Side chains of a minibinder against a Selenomonas helix-turn-helix protein

The binder covers a surface made of two helical stretches, the loop between them and a second loop farther along the chain. This surface belongs to the target, a DNA-binding helix-turn-helix protein from Selenomonas, and it mixes hydrophobic side chains, charged groups and exposed backbone. The binder is a helical miniprotein of 86 residues.

Target sequence: MRSWQSKKKEIQSLTETEKSELSLAASLVAQIIETREKKGWTQRDLAQRSGIAQSSIARFERCGAMPRLDTFAKISNCVGLRLALVENP

Starting binder sequence: PKKYRLDEEKAKDAIKEIEEIMKQAVKEEPKGMKVGPFLRRFIRALAKDKLKPFLIEAEEETEDEIIEKVVDRVFNKVVEFWKRLQ

This is the structural model for those sequences.
Amino acid sequence: MRSWQSKKKEIQSLTETEKSELSLAASLVAQIIETREKKGWTQRDLAQRSGIAQSSIARFERCGAMPRLDTFAKISNCVGLRLALVENP
Amino acid sequence: PKKYRLDEEKAKDAIKEIEEIMKQAVKEEPKGMKVGPFLRRFIRALAKDKLKPFLIEAEEETEDEIIEKVVDRVFNKVVEFWKRLQ
């Protein structure tokens, strides 16, 4: 079986831009979820610490649509992460 | 909208292929695949690409209803596979 990256390229029902955006958003949201869980925080705990409504935290972590950049930044800072661009090798 | 049923016998190999593709995806990108709606969106896209030849006109379900049922089936199997990797 070919790699997931090869199979992802073959999907015709999504544009290449959509595939890339979904993969990036999911990866970033997953890192935030993992960090929150390592701290022992519930979504409610994160909401209290960030000042963001719990329903908004839940929506963010479900990644049903592309989250806003400011939402990424606020939540990242709260869990002790920082968004940055890194150069490709 | 038109109604269909899925020819399950003929679609069996395609559904299995979707499962295997997504099992490989969760092995390669496990952090991103924790986000359930993300996983479902790729499964839905694969199902739309691969299952259309197996839809038979019938007074049962819309294409979207059939696709979502397959998405649920594949999602559950992929999540169980992923839990065993933990």
């Amino acid at each position: 079986m070919r790699s997931w990256q090869s199979k992802k390229k073959e999907i015709q029902s999504l544009t290449e831009t959509e595939k890339s955006e979904l993969s990036l958003a999911a990866s970033l949201v997953a890192q935030i979820i993992e960090t929150r869980e390592k701290k022992g925080w519930t979504q409610r705990d994160l909401a209290q610490r960030s000042g963001i409504a719990q329903s908004s935290i839940a929506r963010f972590e479900r990644c049903g649509a592309m989250p806003r950049l400011d939402t990424f930044a606020k939540i990242s800072n709260c869990v002790g992460l920082r968004l940055a661009l890194v150069e490709n090798p | 909208p038109k109604k269909y049923r899925l020819d399950e016998e003929k679609a069996k190999d395609a559904i299995k292929e979707i499962e295997e593709i997504m099992k490989q995806a969760v092995k390669e990108e496990p952090k991103g695949m924790k986000v359930g709606p993300f996983l479902r969106r790729f499964i839905r896209a694969l199902a739309k690409d691969k299952l259309k030849p197996f839809l038979i006109e019938a007074e049962e379900e819309t294409e979207d209803e059939i696709i979502e049922k397959v998405v649920d089936r594949v999602f559950n199997k992929v999540v169980e596979f992923w839990k065993r990797l933990q």

All structures and binding outcomes here are computed predictions, and nothing has been measured. Each step makes a mutation in the parent, meaning the best binder design up to that point, and compares the variant with it.

1. Is the P37D variant predicted to bind worse than the starting design? No, it ranks better and becomes the parent. The proline, in binder helix 3, rests against target R62. Aspartate keeps that contact and also reaches target G64. A negative charge beside an arginine is a plausible source of the gain, although removing proline also changes what the backbone can do.

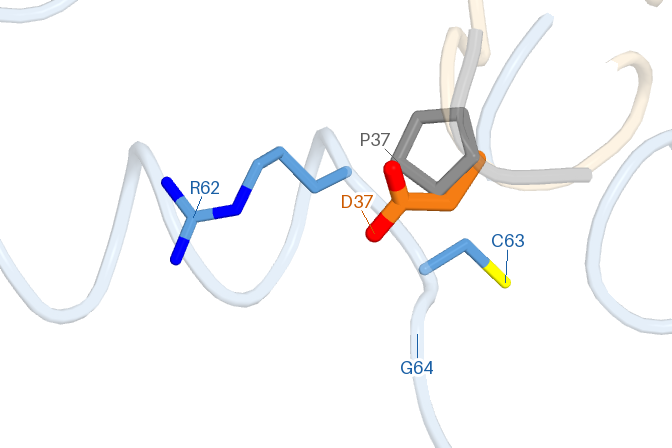
P37D beside target R62, C63 and G64, with the old side chain in gray, the new one in orange and target residues in blue. In every panel, a dashed line is a polar contact in that particular model; the text goes by what most predictions agree on, which may be fewer bonds.

2. Tighter or looser predicted binding after D49L? Much looser, so the parent stays. In binder helix 3, D49 lies against target Q12 and hydrogen-bonds to the backbone of Q12 and S13, as well as to the S13 side chain. The leucine variant cannot be placed reliably on the target. Its side chain cannot form hydrogen bonds, which probably costs the binder its hold on this loop.

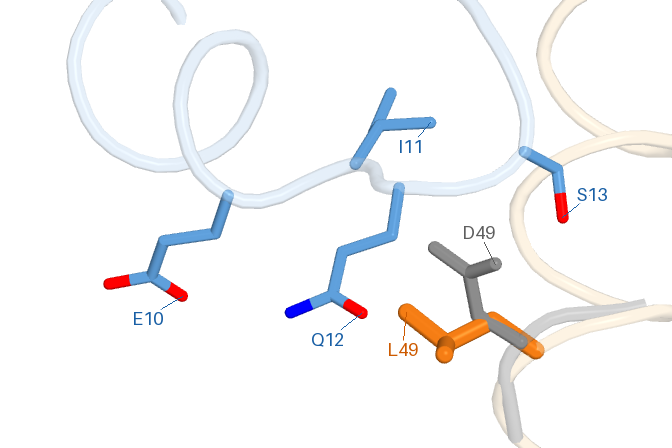
D49L laid onto the parent's pose, with target E10, I11, Q12 and S13.

3. Does E28I weaken or strengthen the modelled grip? It weakens it greatly and is dropped. E28, in binder helix 1, both leans on target W4 and hydrogen-bonds to its backbone. With isoleucine, no dependable binding arrangement emerges. A hydrophobic side chain might suit the tryptophan ring, but it cannot replace the hydrogen bond, and that is the likely loss.

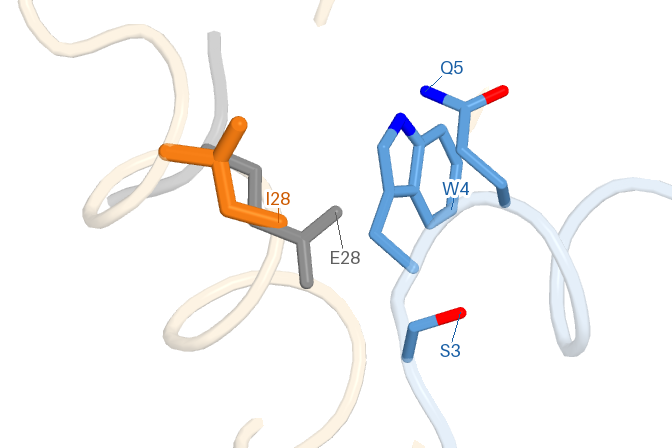
E28I laid onto the parent's pose, with target S3, W4 and Q5.

4. Is D49S better, worse or a tie in the predictions? Far worse, and D49 stays. The variant's position on the target is uncertain, so its contacts cannot be read. Serine is polar but short and uncharged, and presumably cannot reproduce the bonds that aspartate makes with target Q12 and S13.

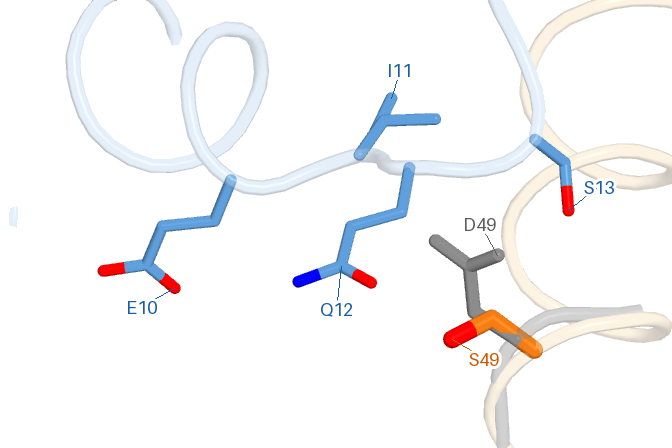
D49S laid onto the parent's pose, with target E10 through S13.

5. Is the Q24E variant expected to bind worse than the parent? No, it is about equivalent, and the parent is kept. At this site in binder helix 1, glutamine and glutamate alike only graze target W4, so the added charge seems to have little to act on. Binder K34 gains contact with target E34, without evident benefit.

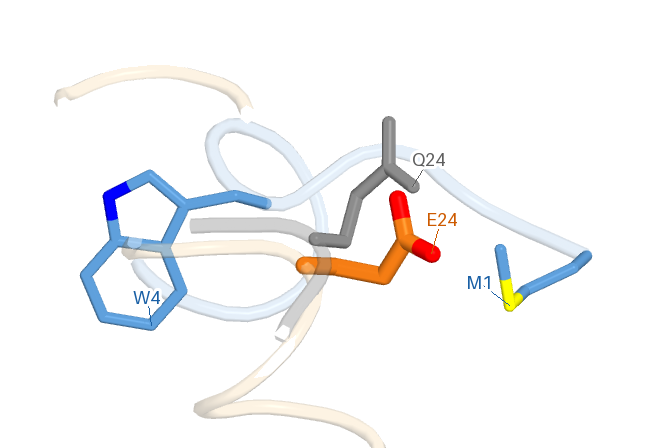
Q24E with target M1 and W4.

6. Tighter or looser computed binding after A25V? Much looser, and alanine is retained. A25, in binder helix 1, sits directly against target W4, while the valine variant finds no convincing placement. Valine is bulkier and branches close to the backbone, so it may crowd the ring, and it is generally less suited to a helix.

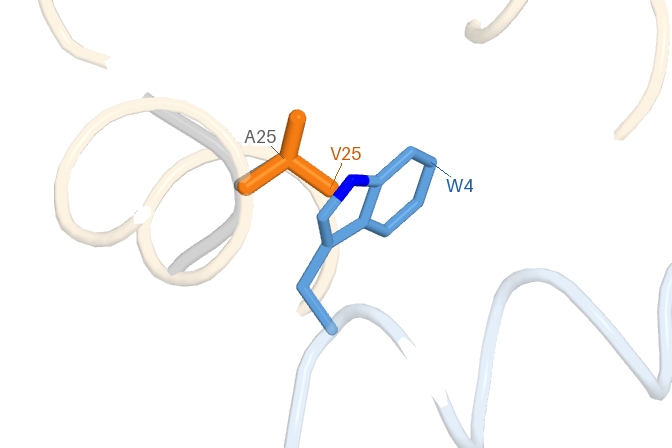
A25V laid onto the parent's pose, with target W4.

7. Does K31Y weaken or strengthen the predicted grip? It strengthens it greatly, and this variant is the new parent. The lysine, in binder helix 2, forms a salt bridge with target E34. Tyrosine gives that up to lie across target A26, S27 and A30. Such small side chains leave room for a ring to approach the helix, and covering them appears to be worth more than the charge pair.

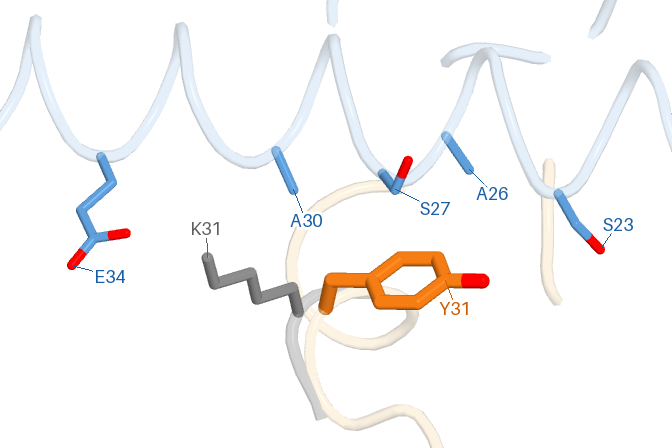
K31Y with target S23, A26, S27, A30 and E34.

8. Better, worse or a tie for A45E? The prediction is far worse, so it is set aside. The alanine, in binder helix 3, nestles against target L14, whereas glutamate contacts target I11 and hydrogen-bonds to S13. Meanwhile binder F42 loses touch with target L14 and K19, and binder D49 loses its bond to the target Q12 backbone. The longer, charged side chain seems to gain its own bond at its neighbours' expense.

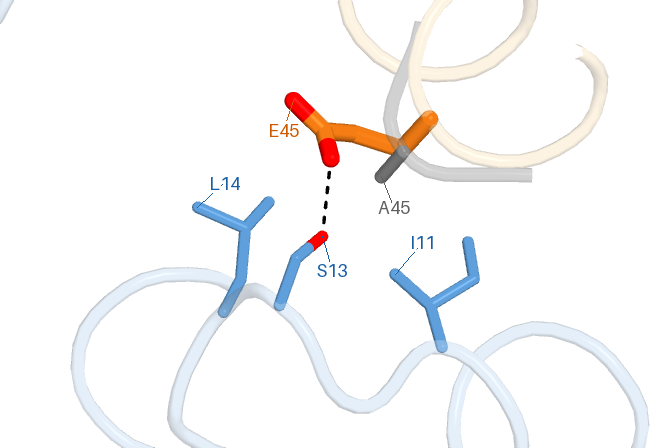
A45E with target I11, S13 and L14.

9. Is the G32L variant predicted to bind worse than the parent? No, it is better and is carried forward. The glycine, in binder helix 2, has no consistent contact with the target, and leucine only brushes target W4 and A26. Nearby, binder F38 gains target A25 and G64, binder V35 trades target C63 for A30, and binder D37 loses its contact with target G64 and its backbone bond to R62. Leucine may steady the helix or shift its seating, but its own contacts do not explain the gain.

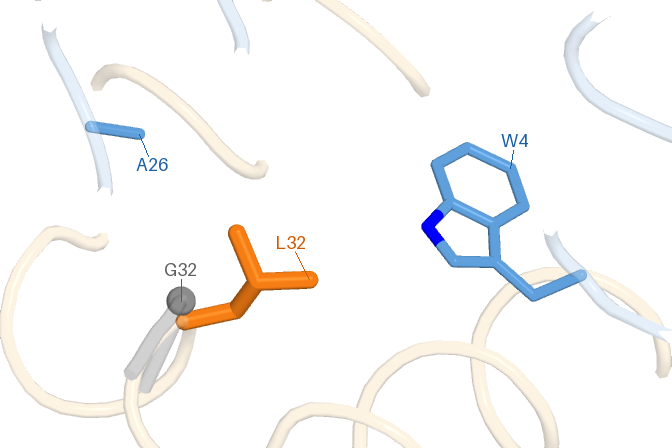
G32L with target W4 and A26.

10. Tighter or looser modelled binding when D49L is made in this newer parent? Much looser again, and it is not kept. Leucine meets target L14 but gives up the aspartate's contacts with target I11 and Q12 and its hydrogen bonds to Q12 and S13. Among other shifts, binder E28 loses its bond to the target W4 backbone, and binder V35 moves from target A26 and A30 to C63. A new salt bridge from binder E29 to target K8 apparently cannot compensate.

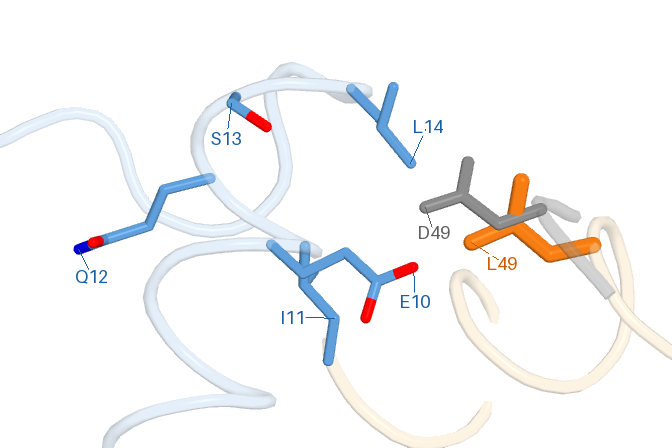
D49L with target E10 through L14.

11. Does D49I weaken or strengthen the expected grip? It weakens it sharply, leaving the parent unchanged. No trustworthy model of the complex emerges. Isoleucine, like leucine, offers no side-chain hydrogen bonds to target Q12 and S13. Together with the serine result, this suggests that the loop favors the carboxylate itself.

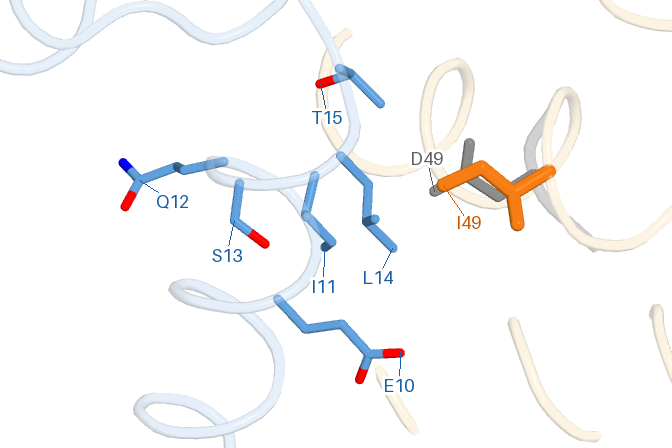
D49I with target E10 through T15.

12. Is F42W computed to be better, worse or a tie? Better, and it joins the parent. The phenylalanine, in binder helix 3, sits among target W4, K8, L14 and L22. Tryptophan keeps all of these and extends to target I11, K19 and S23. The larger ring probably fills more of this hollow, where lysines can contribute their hydrocarbon stems. Elsewhere, binder D49 settles against target S13 and binder V35 leaves target A26.

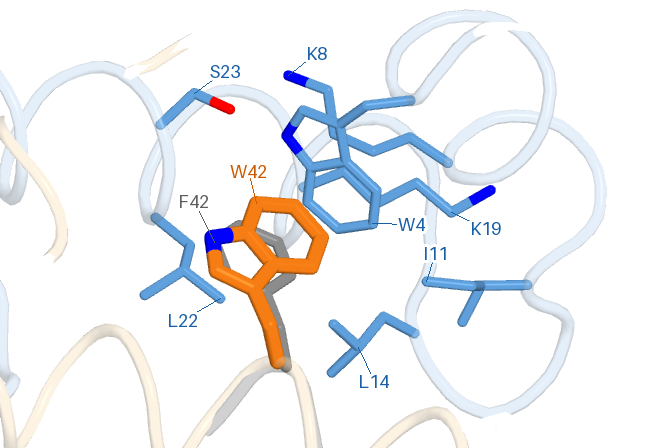
F42W with target W4, K8, I11, L14, K19, L22 and S23.

13. Is the W42H variant predicted to bind worse than the parent? Yes, it is worse, so tryptophan stays. Histidine reaches only target W4 and L14, and binder F38 loses target A25, V29 and G64. Some contacts appear elsewhere, including a backbone bond between binder D37 and target R62, but the smaller, more polar ring likely leaves the hollow underfilled.

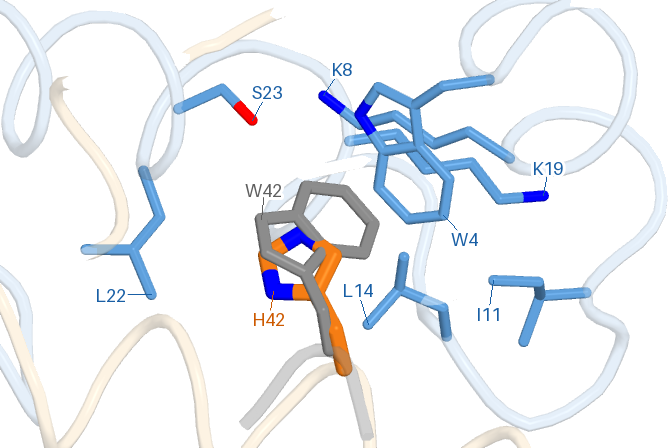
W42H with target W4, K8, I11, L14, K19, L22 and S23.

14. Tighter or looser predicted binding after A25I? Looser, and the parent stands. Isoleucine touches target W4 as alanine does, but binder I21 and M22 lose that ring, and binder E29 loses its hydrogen bond to target Q5. As with valine, a branched side chain here may hold binder helix 1 away from the target.

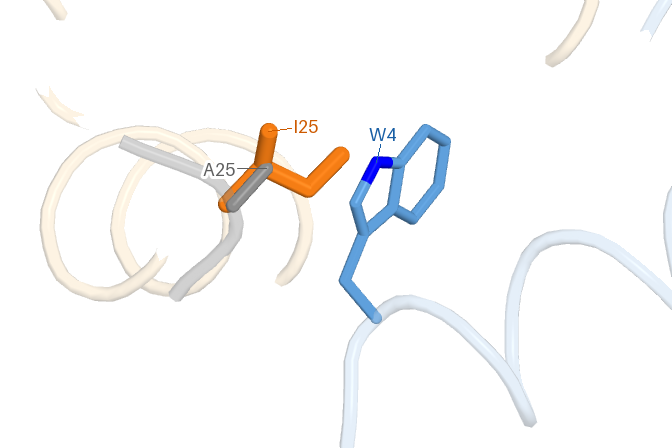
A25I with target W4.

15. Does Y31H weaken or strengthen the modelled grip? Neither, it is essentially unchanged, and tyrosine remains. Histidine covers the same target A26, S27 and A30, while binder V35 regains target A26. This patch seems to reward a flat ring without needing tyrosine in particular.

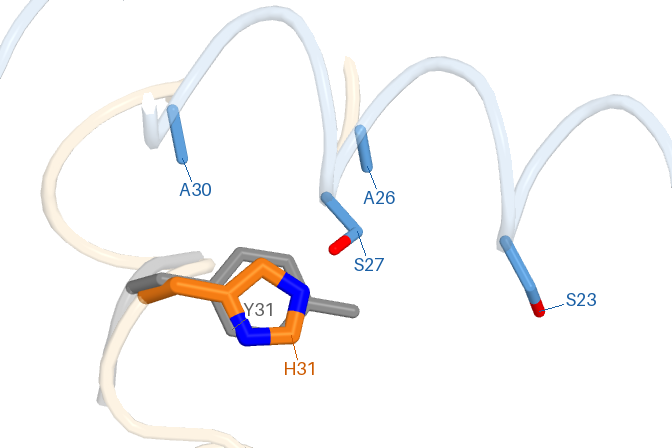
Y31H with target S23, A26, S27 and A30.

16. Better, worse or a tie for L46Y? It is predicted to be worse, so leucine is kept. L46, in binder helix 3, rests on target I11. Tyrosine keeps that contact, adds target W4 and K7, and hydrogen-bonds to the K7 backbone. These contacts do not account for the decline, though fitting another large ring near binder W42 may carry a cost.

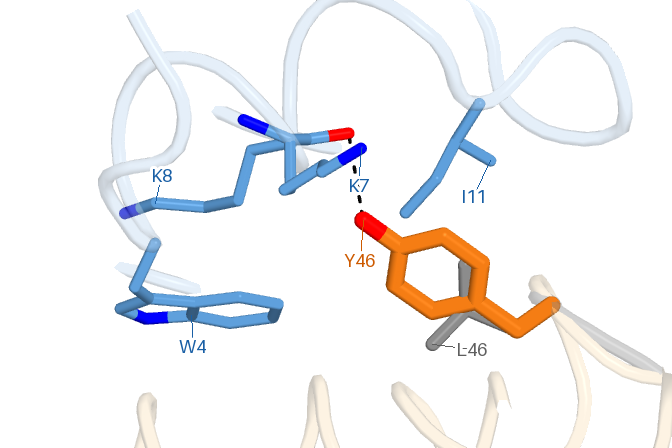
L46Y with target W4, K7, K8 and I11.

The best design in the series carries K31Y/G32L/P37D/F42W. It is predicted to bind far better than the starting design, and its interface is modelled with confidence.

Final binder sequence: PKKYRLDEEKAKDAIKEIEEIMKQAVKEEPYLMKVGDFLRRWIRALAKDKLKPFLIEAEEETEDEIIEKVVDRVFNKVVEFWKRLQ

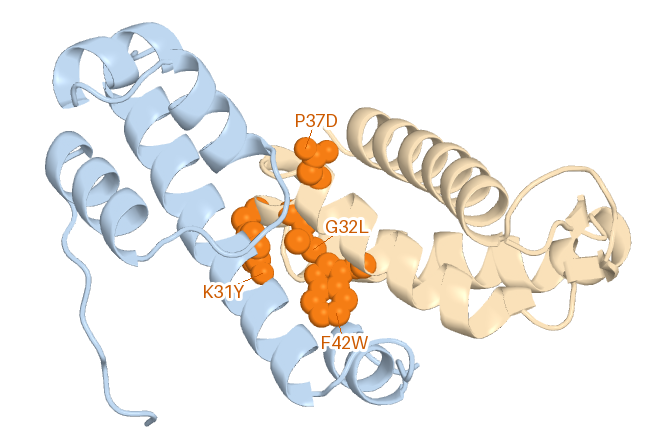
The whole final complex, with the target in pale blue, the binder in pale orange and the side chains that differ from the start as orange spheres.

What does this target want from a binder? The predictions favor a hydrophobic centre with polar anchors around it. Binder position 42 does best with a large aromatic, tryptophan, among target W4, I11, L14 and L22. Position 31 favors a ring, tyrosine or histidine, over target A26, S27 and A30. Leucine is preferred to glycine at binder position 32, perhaps indirectly. Binder I21, M22, V35 and F38 add hydrophobic contact, though no alternatives are tested there.

The favored polar anchors are binder D49 on the target loop at Q12 and S13, binder E28 on the backbone of target W4, and binder D37, which forms a salt bridge with target R62 in the final model. The predictions argue against hydrophobic replacements at binder positions 28 and 49, serine at 49, branched side chains in place of A25, glutamate in place of A45, histidine at 42 and tyrosine at 46. Where an alanine already sits close against the target, they favor leaving it small.